Side-chain swaps in a minibinder against a Bacillaceae methyltransferase

The target is a SAM-dependent methyltransferase from Bacillaceae, possibly one domain of a larger protein. Its site comprises a strand from Asn195 to Leu199, a loop from Ser200 to Met203, and a helical face bearing Leu205, Phe208, Leu211, Asp212 and Asp215. All structures and binding outcomes here were estimated computationally, and none was measured.

Target sequence: MKKYSYIDFLAEFGVRGAHPGGMEATKYIMQKTNLKKGAAVLDVGCGTGETACYLSNQHHFKVCALEKHPIMLKKAKERFEKESPTIQLVAGSIENMPFEQNRFDLILVESVLSFVEARKALVECFRVLKKNGTLIINEMTLLDVLSQEEVAKIKQFYQLTGCFNEQEWKQLLVEAGFKQIEKCQVSLTDNDKVNELELSPNMDLELFDILDEHDSLLEEFKGRMGNVVLFSRK

Starting binder, 81 residues: MKVTLRLNKTERRIIFFALKALENPDASIEILLELLDILEELLKRRDDSDDDDDDYGSRDFIRFLLRAVARLIKKRREKER

In the starting model, binder Val3, Leu5 and Leu7 paired through backbone hydrogen bonds with target Leu199, Leu197 and Asn195. The binder's first helix lay against the helical face, and its third helix met the loop. Every swap below was made in the binder, on the best design so far.

The first variant carried p.Phe64Ser, which lowered predicted affinity. Phe64, in the third helix, had packed against target Pro201, and with serine the complex could not be modelled reliably. Aromatic rings sit well against proline, and a small polar side chain probably left that surface uncovered.

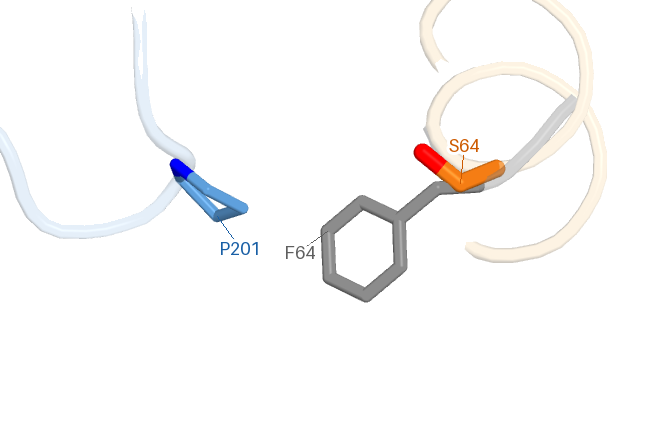
The p.Phe64Ser swap beside target Pro201, with the old side chain gray, the new one orange and target residues blue. Throughout, dashed lines are the polar contacts of just the one model drawn; the text follows the consensus of the predictions, so the two can differ.

Introducing p.Leu7Ile and p.Arg12Phe reduced predicted binding. Leu7 had bonded to target Asn195, while Arg12 lay against target Leu197 and Leu211 and formed salt bridges with Asp212 and Asp215. No dependable pose emerged. Phenylalanine cannot pair with those acids, a plausible cost, though the strand swap may also have contributed.

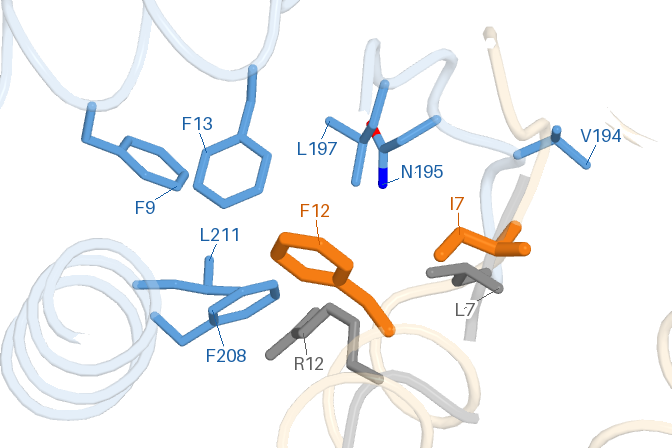
The p.Arg12Phe and p.Leu7Ile swaps, with target Asn195, Leu197, Phe208 and Leu211 among the residues drawn.

The binder was next altered by p.Asn8Glu and p.Phe16Asp, and its predicted grip loosened greatly. Asn8, in a loop, had no stable contact, whereas Phe16 had rested on target Leu205 and Phe208. The variant's placement was uncertain, but a carboxylate on that hydrophobic patch seems the likelier culprit.

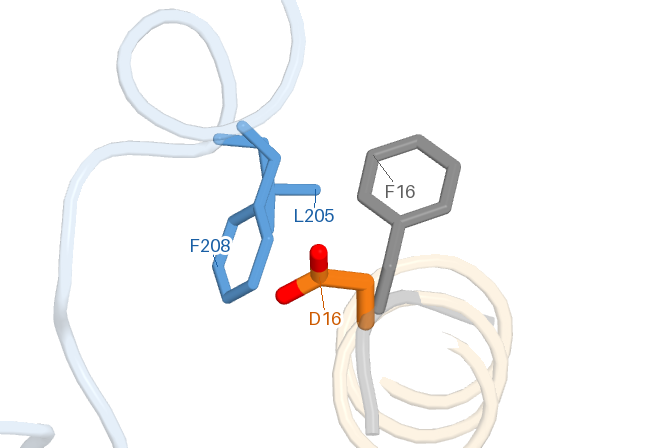
The p.Phe16Asp swap near target Leu205 and Phe208, with the variant laid onto the earlier pose.

The effect of p.Arg6Tyr with p.Leu7Asn was a large fall in predicted affinity, with no trustworthy pose. Arg6 had packed against target Glu196 and formed a salt bridge with it. Tyrosine removed that charge, while asparagine put a poor strand former where Leu7 had paired with Asn195. Either could have mattered.

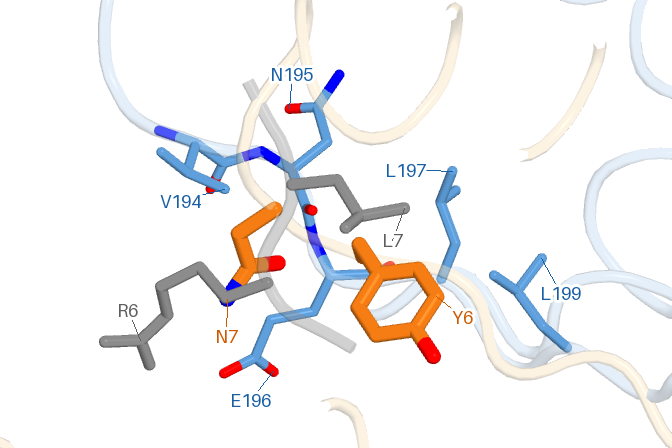
The p.Leu7Asn and p.Arg6Tyr swaps along target Val194 to Leu197 and Leu199, overlaid on the earlier pose.

Introducing p.Val3Lys, p.Leu5Gln and p.Leu7Tyr sharply lowered predicted binding and left the docking unresolved. These were the residues paired with the target strand, and Leu5 had also packed on target Leu199. Backbone bonds do not directly involve side chains, but more polar replacements may have weakened the packing that holds the strand in place.

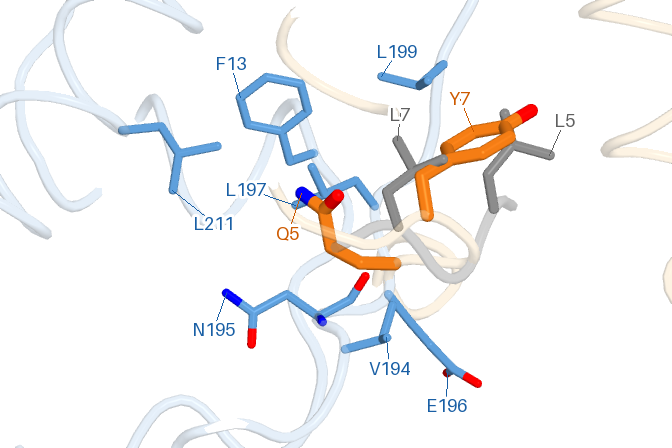
The p.Leu5Gln and p.Leu7Tyr swaps near target Asn195, Leu197 and Leu199, superposed on the earlier pose.

With p.Thr4Tyr and p.Leu7Phe, the binder's modelled grip slackened. Thr4 had only grazed target Glu196, Leu197 and Glu198, next to the pairing of Leu7 with Asn195. The rings may have been too bulky along this strand, but without a reliable pose that remained a guess.

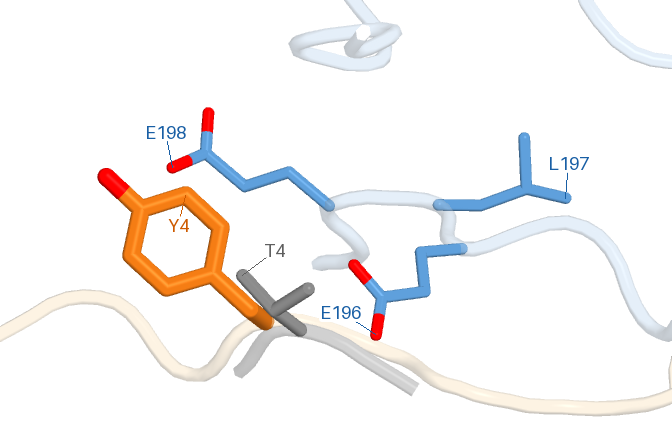
The p.Thr4Tyr swap opposite target Glu196, Leu197 and Glu198, placed on the earlier pose.

On its own, p.Val3Leu lowered predicted affinity. Val3 had bonded through its backbone to target Leu199, and the leucine variant could not be placed with confidence. Since both residues are hydrophobic, valine's compact, beta-branched shape, which favors strands, may have been what counted.

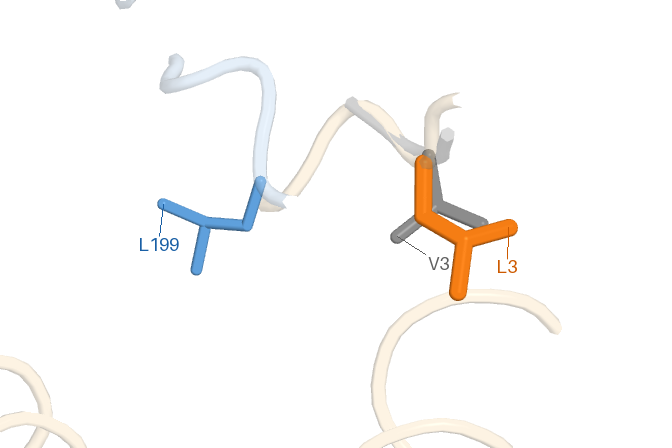
The p.Val3Leu swap beside target Leu199.

Introducing p.Ile15Tyr weakened predicted binding. Ile15, in the first helix, had only brushed target Leu199 and Phe208, yet tyrosine left no convincing pose. There was perhaps too little room for a large ring between the binder helix and the target.

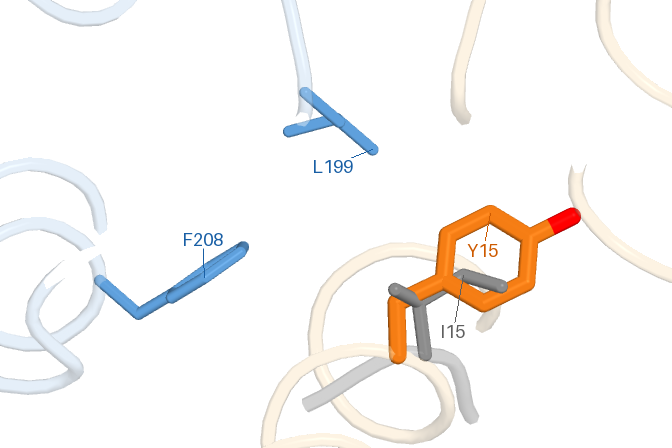
The p.Ile15Tyr swap near target Leu199 and Phe208.

The binder was then altered by p.Leu5Ile and p.Phe16Tyr, and its predicted grip tightened. Ile5 kept the backbone bond to target Leu197, though the packing on Leu199 dropped out of this model. Tyr16 covered target Leu205 and Phe208 as phenylalanine had. These contacts did not explain the gain, although isoleucine's preference for strands could have helped. Both swaps were carried forward.

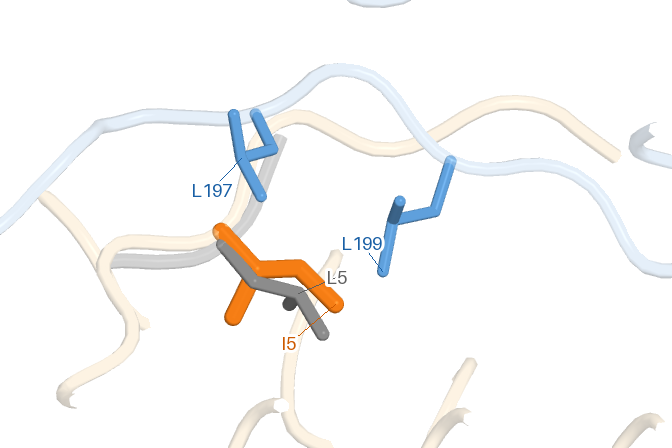
The p.Leu5Ile swap beside target Leu197 and Leu199.

Together, p.Leu7Gly and p.Asp54Ala cut predicted affinity severely, and no reliable pose remained. Asp54, in the third helix, had lacked a consistent contact, so suspicion fell on the loss of Leu7, still paired with target Asn195. Glycine removes the side chain and frees the backbone, which could have frayed the strand's end.

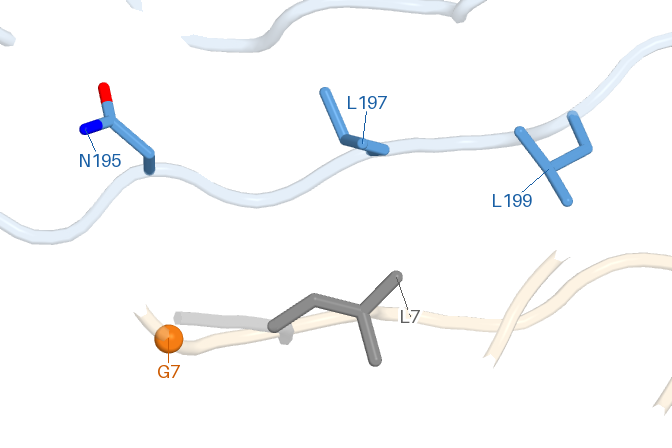
The p.Leu7Gly swap near target Asn195, Leu197 and Leu199.

Introducing p.Glu23Gln greatly raised predicted binding. Glu23, in the first helix, had scarcely reached target Leu205. Gln23 packed against it and hydrogen bonded to the backbone of target Pro201 and Met203. Glutamine's amide can donate hydrogen bonds to backbone carbonyls, which a charged glutamate cannot, and losing a negative charge probably also suited this acidic site. This variant became the best design so far.

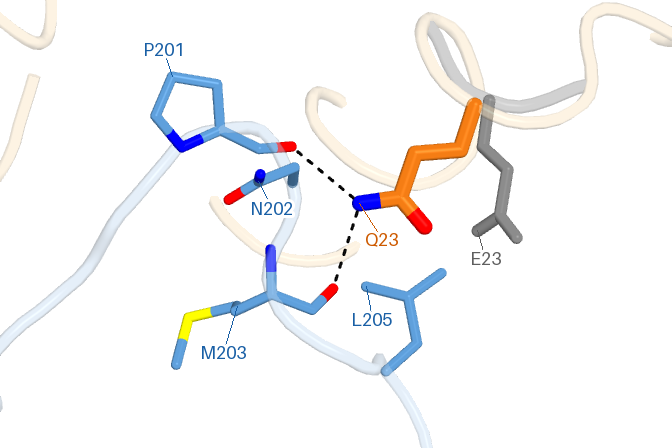
The p.Glu23Gln swap against target Pro201, Asn202, Met203 and Leu205.

After p.Arg6Lys, p.Arg13Asp and p.Glu41Gly, the predicted grip was looser. Arg6 had by then been only skimming target Asn195 and Glu196, and Lys6 packed on Glu196. Binder Lys9 also gained a salt bridge to target Asp212, and Arg12 a hydrogen bond to Asn195. Positions 13 and 41 had no lasting contact before or after, so the contacts did not account for the loss. Aspartate and glycine may have destabilized their helices.

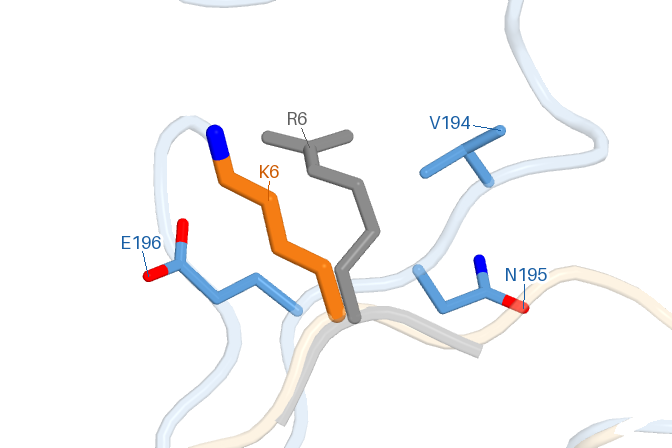
The p.Arg6Lys swap beside target Val194, Asn195 and Glu196.

The pair p.Lys2Glu and p.Ile31Glu left predicted affinity about the same. Lys2 had rested on target Glu198, and Glu2 put a like charge near it. Position 31, in the second helix, stayed off the interface. Repulsion at the binder's presumably flexible tip seemed to cost little, and neither swap was kept.

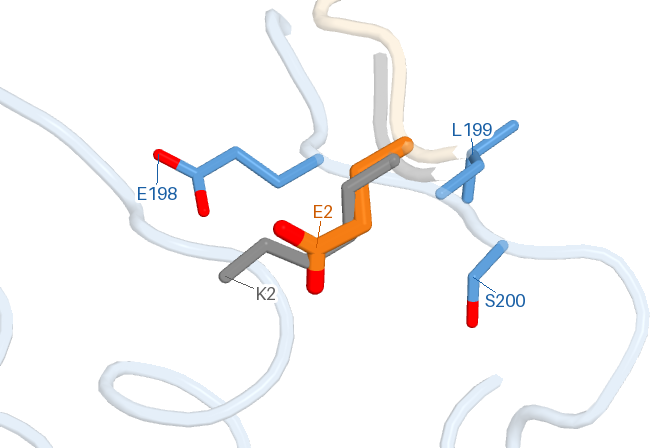
The p.Lys2Glu swap near target Glu198, Leu199 and Ser200.

Introducing p.Arg6Lys, p.Leu22Ile and p.Asp37Ser raised predicted binding, and all were retained. Lys6 touched target Asn195 and Glu196 as lightly as arginine had, and helical positions 22 and 37 made no regular contact in either form. The contacts offered no explanation. Since p.Arg6Lys had also appeared in a weaker variant, it could not be credited by itself.

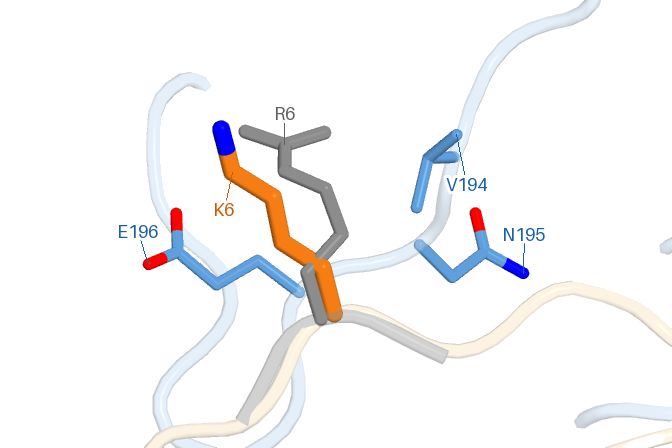
The p.Arg6Lys swap shown with target Val194, Asn195 and Glu196.

The binder was altered by p.Thr4Gln, p.Leu19Gln and p.Phe61Trp, and its predicted grip weakened drastically, leaving no credible pose. Thr4 had packed on target Glu196, Leu19 on Pro201, Met203, Leu205 and Phe208, and Phe61 on Leu199, Ser200 and Pro201. A polar amide in Leu19's hydrophobic seat was a likely cost, but tryptophan's bulk or the loss of beta-branched threonine could have added to it.

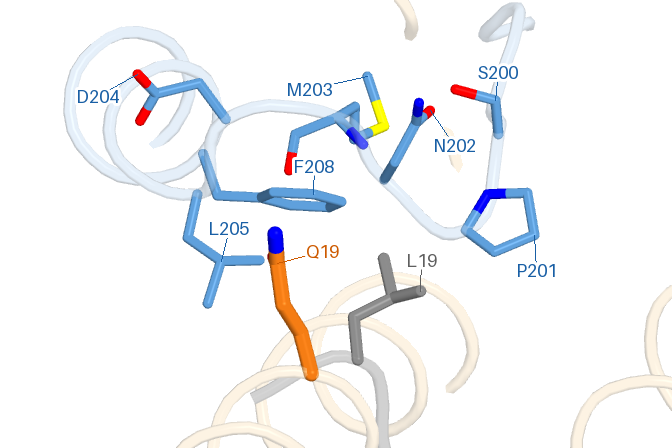
The p.Leu19Gln swap among target Pro201, Met203, Leu205 and Phe208, with the variant laid onto the earlier pose.

The best design overall carried p.Leu5Ile, p.Arg6Lys, p.Phe16Tyr, p.Leu22Ile, p.Glu23Gln and p.Asp37Ser. It was predicted to bind far better than the start, with a confidently modelled interface in which Ile5 packed on target Leu199 and Lys2 formed a salt bridge with Glu198.

Final binder: MKVTIKLNKTERRIIYFALKAIQNPDASIEILLELLSILEELLKRRDDSDDDDDDYGSRDFIRFLLRAVARLIKKRREKER

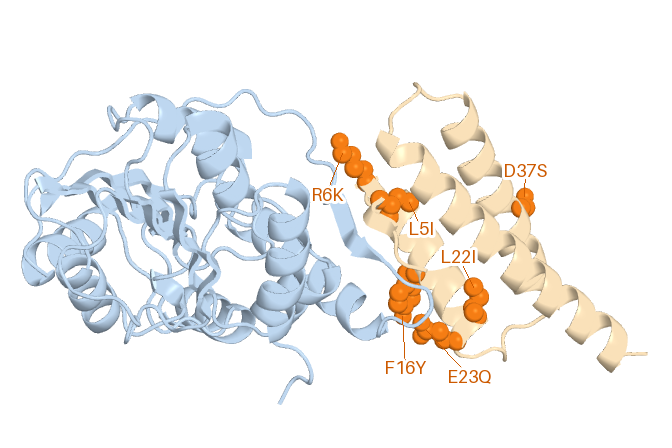
The final complex, with the target pale blue, the binder pale orange and side chains differing from the start as orange spheres.

Against this target, the predictions favor a binder strand paired with Asn195 to Leu199, using valine at binder position 3, an aliphatic residue such as isoleucine at 5, and leucine at 7. Every variant replacing Leu7 fared worse, though each carried other swaps. On the first helix they favor arginine at 12 for target Asp212 and Asp215, an aromatic ring at 16 and leucine at 19 for Leu205 and Phe208, and phenylalanines at 61 and 64 on the third helix around Pro201. The clearest single gain came from glutamine at 23, a neutral donor to the target loop's backbone. The predictions argue against polar or charged residues on the hydrophobic patch, extra bulk at positions 3 and 15, a small polar residue at 64, and an acid facing the loop from position 23.